Side-chain swaps in a nanobody modelled against a RimI-like acetylase

The site on this target, a ribosomal protein S18 acetylase RimI-like enzyme from Micromonosporaceae, posed a problem of mixed chemistry. Tryptophans offered broad surfaces for nonpolar packing, but they lay among acidic side chains, arginines and backbone groups that need polar partners when buried. A binder had to cover the first kind of surface while satisfying the second.

Target sequence: MPETVLRPAGATDGGVIARIQLEAWRATYGHLNPAMVEGLDLDKTSENWARAATGTTHRIRVAVSDGTVIGYAVSGPPESEEPEGTGVINAVYLLPSARGIGAGRLLVEDALAGLAASGCTACMLWVAEQNPHARGFYEHLGFRYDGGRDEWRGLPIVRYRRPLAAERPLAPL

Starting nanobody sequence: QVQLQESGGGLVQPGGSLRLSCAASGTIFGINGMGWYRQAPGKERELVASIFGKKRIKYAESVEGRFTISRDNVKNTLYLQMNSLKPEDTAMYYCRDGIFFSWGQGTQVTVSS

The two are predicted to dock like this:
Amino acid sequence: MPETVLRPAGATDGGVIARIQLEAWRATYGHLNPAMVEGLDLDKTSENWARAATGTTHRIRVAVSDGTVIGYAVSGPPESEEPEGTGVINAVYLLPSARGIGAGRLLVEDALAGLAASGCTACMLWVAEQNPHARGFYEHLGFRYDGGRDEWRGLPIVRYRRPLAAERPLAPL
Amino acid sequence: QVQLQESGGGLVQPGGSLRLSCAASGTIFGINGMGWYRQAPGKERELVASIFGKKRIKYAESVEGRFTISRDNVKNTLYLQMNSLKPEDTAMYYCRDGIFFSWGQGTQVTVSS
């Protein structure tokens, strides 16, 4: 298996991130809210990701295997009232061909490490209630449903949370 | 090409009110939360208010109790109701999609007597 490596997203990644987003949205939400997928404009979405890659509020990382971007993750501060020290994973998406090789775990672990490095003590995320595969994936990674419920684009969503380890201290004496 | 457009700014006396609107177009709306930011001359942009989903809202401490953020998902419009305005609220106000970091042109709010 080619080794998967992570790197920051760059402005030239806009197109591939947009295509991964479309494929992931179609597979995940297409039967639940078709208009959401049908309304996605690849050119405008590509431009938006290219601009987002130069921003500083959110950390955007891509997974690369054999020279090809196969997935991405976004993490950053909460955009709603949350307990102090809470960080958020906003998105984790992979090409279907990249599933089952551990890239999703690598992206989540990298996001958790980034949030911990910025001083967060817990991580939360929202996932569609009607996505049992993603819920099971996050549960395996130490997330647990915390009782939070909301609605996003007409879809019921549930909040998952896990603690973060403190930033690793320097090597001992 | 502009995908977010702010309006509703203007000159107002201290204690006055304004309502800002942000019209979103295209497909970027709704990936995650949206928010209002402001930038006074010589300062960094700062968060004013954000909203995620239907009911998850965050305000900057300096505006809590005076400003109200809301969203109309049918019209794809984000609002900021600003009451009890103070001179320190003078700034260019921007709306933003929380993931894409898309900024509009901004709308100027000036509070002076």

All structures and rankings here were computed, and none was checked by experiment. Residues are numbered sequentially along each chain, without an antibody numbering scheme. Each mutant was made from, and compared with, the current lead, initially the starting nanobody. Swaps always refer to the binder, whose three variable loops are CDR1, CDR2 and CDR3.

The mutant carrying F52L and F101P ranked about level with the start and was set aside. In CDR2, Phe52 had packed against the target's Trp126, Trp152 and Ile157, whereas the smaller leucine reached only Trp126. In CDR3, Pro101 met the target's Arg51 and Gly55. The pose shifted and the binder's Ile31 picked up Trp126 and Trp152, perhaps offsetting the lost ring.

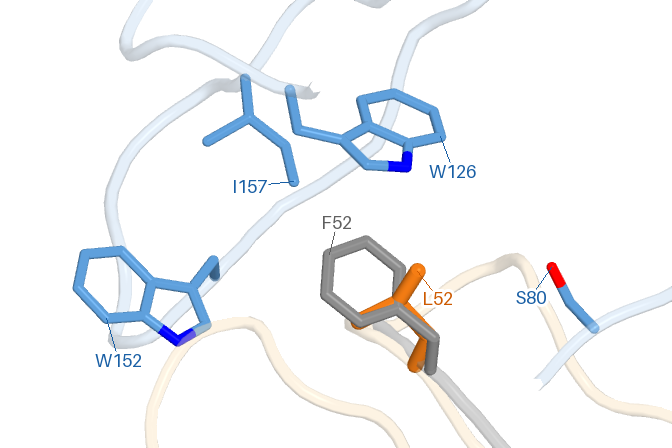
F52L beside target Trp126, Trp152 and Ile157, with the old side chain gray, the new one orange and target residues blue. Dashes in these pictures mark polar contacts in a single prediction; the description keeps to bonds found in a majority of the models.

S50N with I99L ranked higher and became the current lead. Asn50 in CDR2 kept the hydrogen bond that serine had made to the backbone of target Glu79. Leu99 in CDR3 rested on the target's His58, where isoleucine had touched Trp49 and Asn90, and the binder's Ile31 moved from Trp25 to Trp126 and Trp152. These exchanges did not clearly explain the gain.

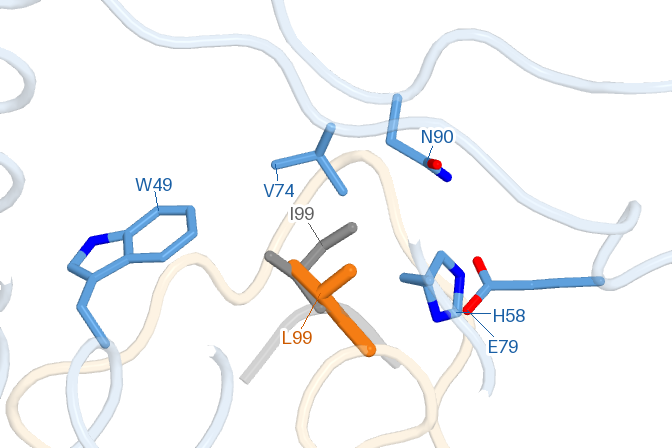
I99L with target Trp49, His58 and Asn90.

Adding G30T, G33S and G98S raised the rank again, and all three were kept. Thr30 in CDR1 packed on target Trp49 and made a backbone hydrogen bond to Trp152. Ser33 in CDR1 and Ser98 in CDR3 each gave a new hydrogen bond to target Glu79. Small hydroxyl groups suit a carboxylate, and replacing glycines may have steadied the loops, although no swap was isolated.

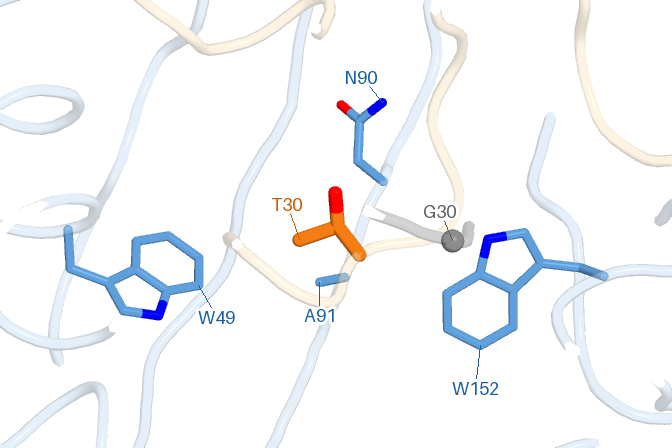
G30T near target Trp49 and Trp152, with the old binder laid onto the new pose.

T30M, S33N and F52N together ranked far lower, and no reliable pose emerged. The swaps removed the threonine on target Trp49, a hydroxyl bonded to Glu79 and the ring lying against Glu79 and Trp126. Any of these losses could have been responsible.

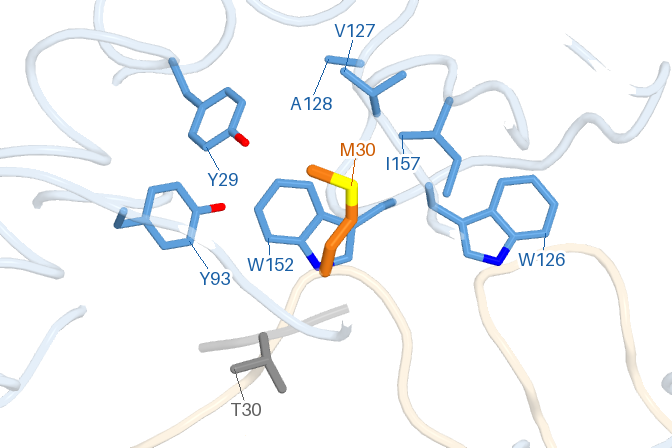
T30M with target Tyr29, Trp126 and Trp152.

The pair G26T and R56K also ranked far lower. Thr26 in CDR1 touched target Lys44 and bonded to Thr45, replacing glycine's backbone bond to Asn48. In CDR2, Arg56 had packed on target Trp126, bonded to the Arg149 backbone and formed a salt bridge with Asp150. Lysine lost those contacts yet stayed near the like-charged Arg159, suggesting that arginine's flat, branched tip supplied more than charge.

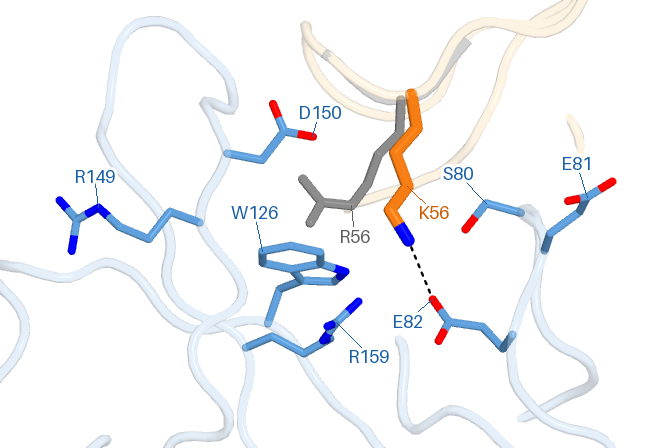
R56K among target Trp126, Arg149, Asp150 and Arg159.

With I28R and F101L, the mutant fell far below the current lead and could not be placed with confidence. Ile28 in CDR1 had packed on the target helix at Asn48 and Trp49, and Phe101 on Arg51 and Ala52. Burying a charge against Trp49 may have been costly, but the leucine's share was unknown.

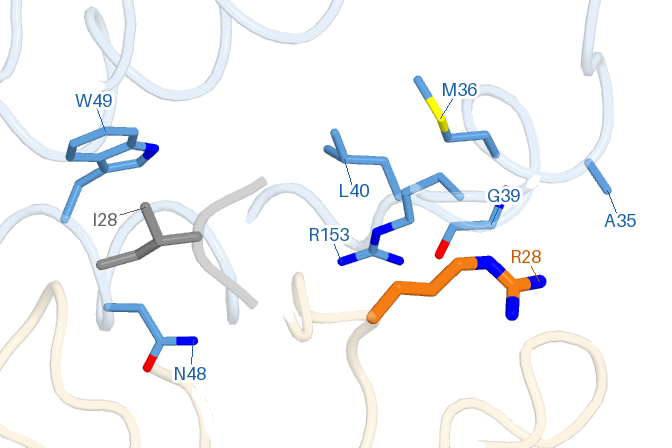
I28R near target Asn48 and Trp49, with the mutant laid onto the earlier pose.

F29S, L99G and F101W left the rank essentially unchanged and were not retained. Ser29 in CDR1 lost the phenylalanine's contact with target Trp25, and Gly99 traded packing on His58 for a backbone bond to Gln21. In a shifted pose, Trp101 spread across the target's Asn48, Trp49, Ala52, His58 and Val74. The large indole possibly compensated for the two trimmed side chains.

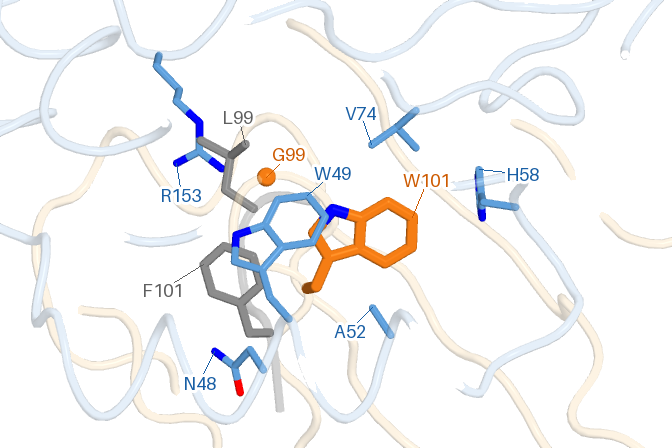
F101W and L99G with target Trp49, His58 and Val74, the old binder laid onto the new pose.

Combining G26S, G53N and K55P gave a far lower rank and no dependable pose. Gly26 had bonded through its backbone to target Asn48, while in CDR2 Gly53 grazed Asp150 and Glu151, and Lys55 bonded to Arg149 and Asp150. Proline lacks a backbone NH and glycine permits unusual turns, so the shape and bonding of CDR2 may have been disturbed.

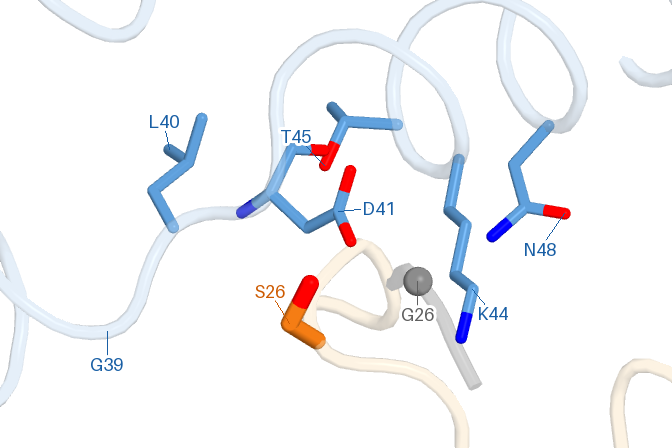
G26S near target Lys44, Thr45 and Asn48, with the mutant laid onto the earlier pose.

The mutant with G53L, K54P and F101L likewise ranked far lower, its placement uncertain. Lys54 in CDR2 had made backbone bonds to target Asp150 and Glu151, plus a salt bridge to Glu151. Proline could supply neither the charge nor a backbone donor, a plausible cause, though the added bulk at 53 and the missing ring at 101 could also have mattered.

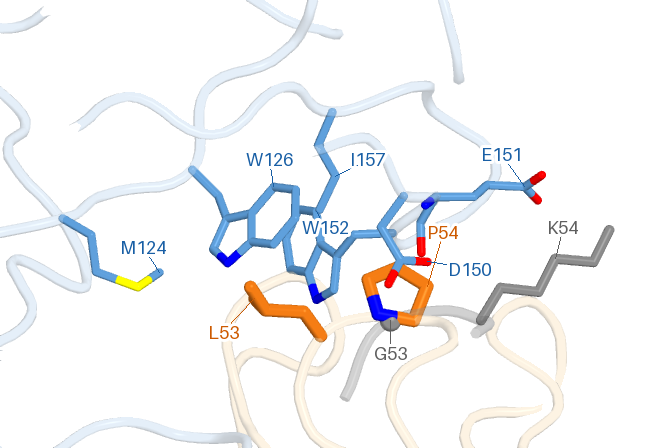
K54P and G53L beside target Asp150, Glu151 and Trp152, with the mutant laid onto the earlier pose.

I31Y, N32G and L99I ranked higher, giving a new current lead. Tyr31 in CDR1 kept the packing on target Trp126, Trp152 and Ile157 and added backbone hydrogen bonding to Asn90. Its neighbor Gly32 made little contact but may have let the loop settle closer. The restored Ile99 touched the target's His58, Val74 and Asn90, and the binder's Lys58 gained a salt bridge to Glu81. The credit could not be divided.

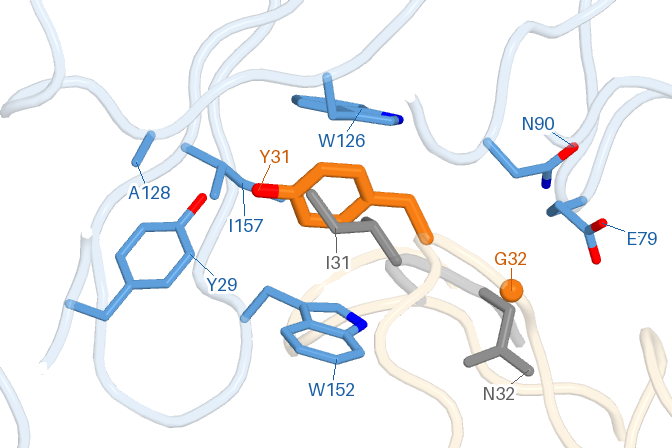
I31Y and N32G with target Asn90, Trp126, Trp152 and Ile157.

R56K paired with F100A ranked lower. Lysine again forfeited the contacts with target Trp126, Arg149 and Asp150. In CDR3, Phe100 had packed on the target's Asn48 and Ala52, whereas alanine made no lasting contact. Both swaps thus thinned the interface, and either could have lowered the rank.

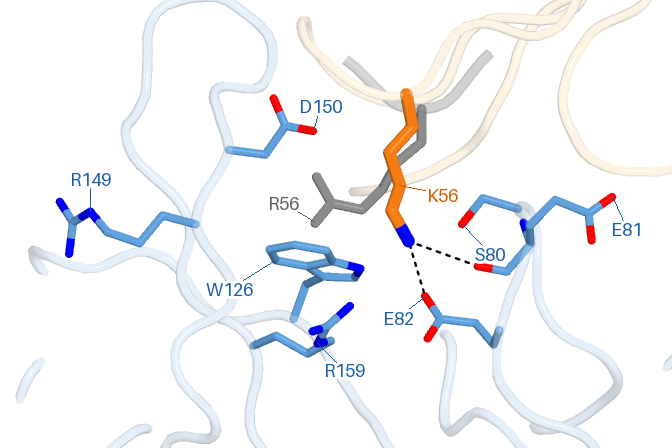
R56K with target Ser80, Trp126, Asp150 and Arg159.

A lower rank also followed G26V, F52L and S98I, along with a shifted pose. Val26 found target Trp25 and Leu40, but the binder's Phe29 left Gln21 and Trp25. Neither Leu52 nor Ile98 held a steady contact, so the ring's packing and the serine's bonds to target His58 and Glu79 were gone. Since F52L had been tolerated in another background, it could not take the blame alone.

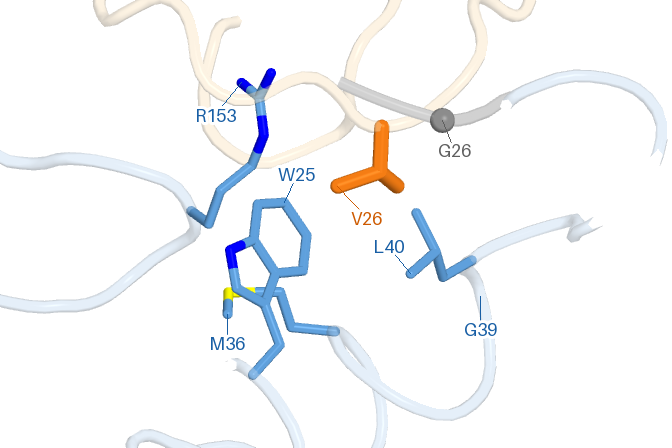
G26V near target Trp25 and Leu40, with the old binder laid onto the new pose.

G26N, I28Y and K55S ranked alongside the current lead, which stayed in place. Asn26 only brushed the target, and Tyr28 exchanged packing on target Asn48 and Trp49 for a backbone bond to Arg153. Ser55 still hydrogen-bonded to target Asp150. In this combination, then, neither glycine at 26 nor a positive charge at 55 appeared essential.

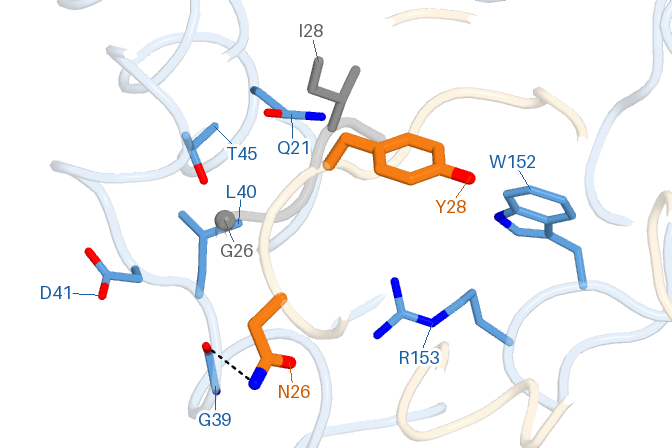
I28Y and G26N with target Leu40, Thr45 and Arg153.

The rank dropped steeply with G53V and S98A, and no trustworthy pose was found. Alanine removed the hydroxyl that had bonded to target Glu79. Valine put a branched side chain where glycine had lain close to the target's Asp150, Glu151 and Trp152, possibly crowding that strand or straining the CDR2 turn.

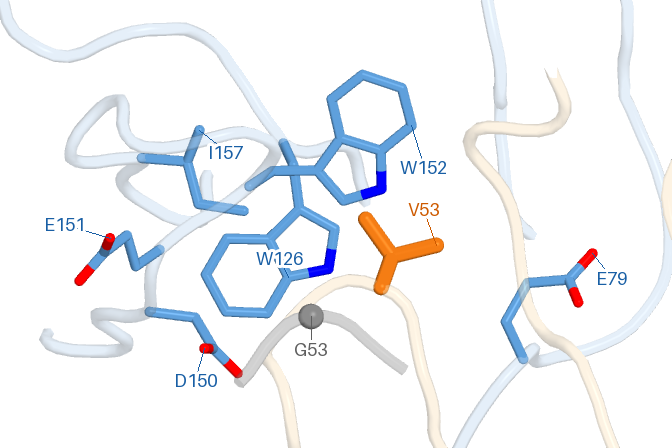
G53V beside target Asp150, Glu151 and Trp152, with the mutant laid onto the earlier pose.

S33Y with K54Q ranked far lower. Tyr33 packed on target Glu79 and Ser80 but lost the serine's hydrogen bonds to Glu79. Gln54 kept the backbone bond to target Asp150 while losing all hold on Glu151, including the salt bridge. Well-matched polar contacts at two acidic residues had gone, and extra packing apparently could not replace them.

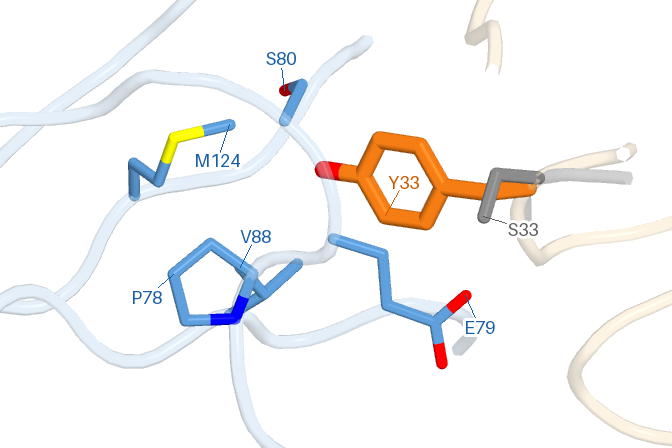
S33Y with target Pro78, Glu79 and Ser80.

The swaps I28L and F100L ranked higher and were carried forward. Leu28 packed on target Asn48 and Trp49 as isoleucine had, and Leu100 kept Asn48 while releasing Ala52. Elsewhere the binder's Gln3 reached Asn48, its Phe29 reached Leu40 and its Asn76 bonded to Arg153. The leucines may have seated the binder better against the helix, since their own contacts did not explain the gain.

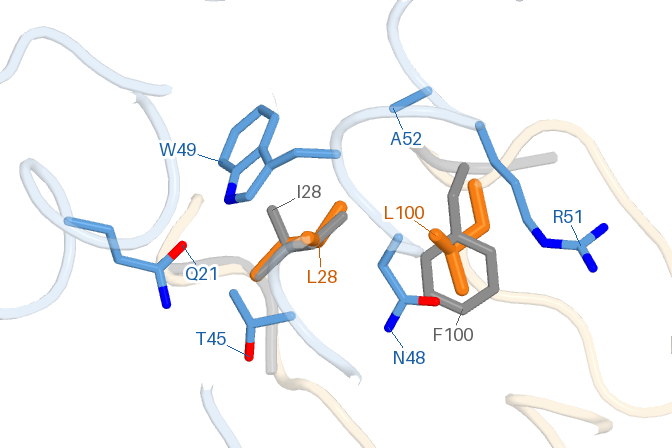
I28L and F100L against target Asn48, Trp49 and Ala52.

F29I, G32T and F101H ranked far lower, leaving the pose unresolved. Phe29 had lain against the target's Gln21, Trp25, Met36 and Leu40, a largely nonpolar patch, and Phe101 against Gly55. Serine at 29 had been tolerated in an earlier, shifted pose, so the lost ring was not a sufficient explanation. Threonine might also have crowded the space that Gly32 left near target Glu79, Asn90 and Trp152.

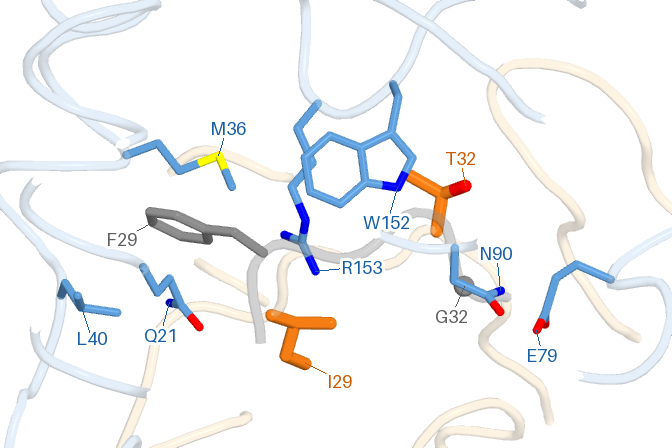
F29I and G32T with target Met36, Leu40, Asn90 and Trp152, the mutant laid onto the earlier pose.

S33E, R56K and F101Y produced a far lower rank and no credible pose. Glu33 put a negative charge where serine had bonded to target Glu79, which probably caused repulsion. Lysine replaced the arginine that had engaged target Trp126 and Asp150, and the effect of tyrosine near Gly55 could not be separated.

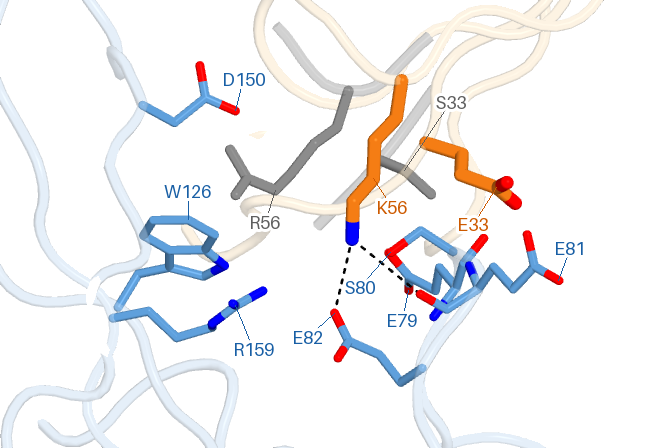
R56K and S33E with target Glu79, Trp126 and Asp150, the mutant laid onto the earlier pose.

The best design overall was the lead that acquired I28L and F100L. It ranked far higher than the start and had a confidently predicted interface. It also carried G30T, I31Y, N32G, G33S, S50N and G98S, with position 99 back at isoleucine.

Final nanobody sequence: QVQLQESGGGLVQPGGSLRLSCAASGTLFTYGSMGWYRQAPGKERELVANIFGKKRIKYAESVEGRFTISRDNVKNTLYLQMNSLKPEDTAMYYCRDSILFSWGQGTQVTVSS

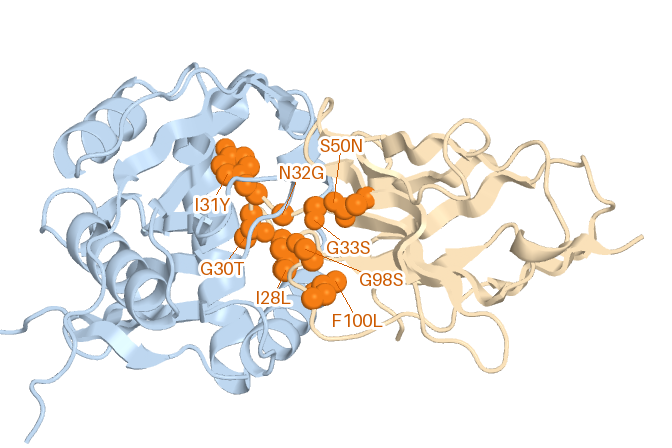
The final complex, with the target pale blue, the binder pale orange and side chains that differ from the start as orange spheres.

The predictions favored a binder that covered the target's nonpolar patches and gave its acidic residues closely fitted partners, although every swap was judged in company. Binder Tyr31 and Phe52 covered target Trp126, Trp152 and Ile157, and Phe29 lay against Trp25, Met36 and Leu40. Medium-sized aliphatic side chains suited binder positions 28, 99 and 100, facing the target's Asn48, Trp49 and His58, with threonine at 30 on Trp49. Target Glu79 was best served by small hydrogen-bonding groups, namely serines at 33 and 98 and asparagine at 50. The target's strand at Asp150 and Glu151 called for backbone bonds from CDR2, lysine at 54 and arginine specifically at 56.

The predictions argued for keeping glycine at binder position 53 and, less firmly, at 32. They disfavored mutants with proline at 54 or 55, lysine at 56, arginine at 28, alanine at 100, a larger or acidic residue at 33, or no hydroxyl on the side chain at 98. Positions 26 and 101 tolerated some changes, but no mutant altered at either ranked higher than its lead.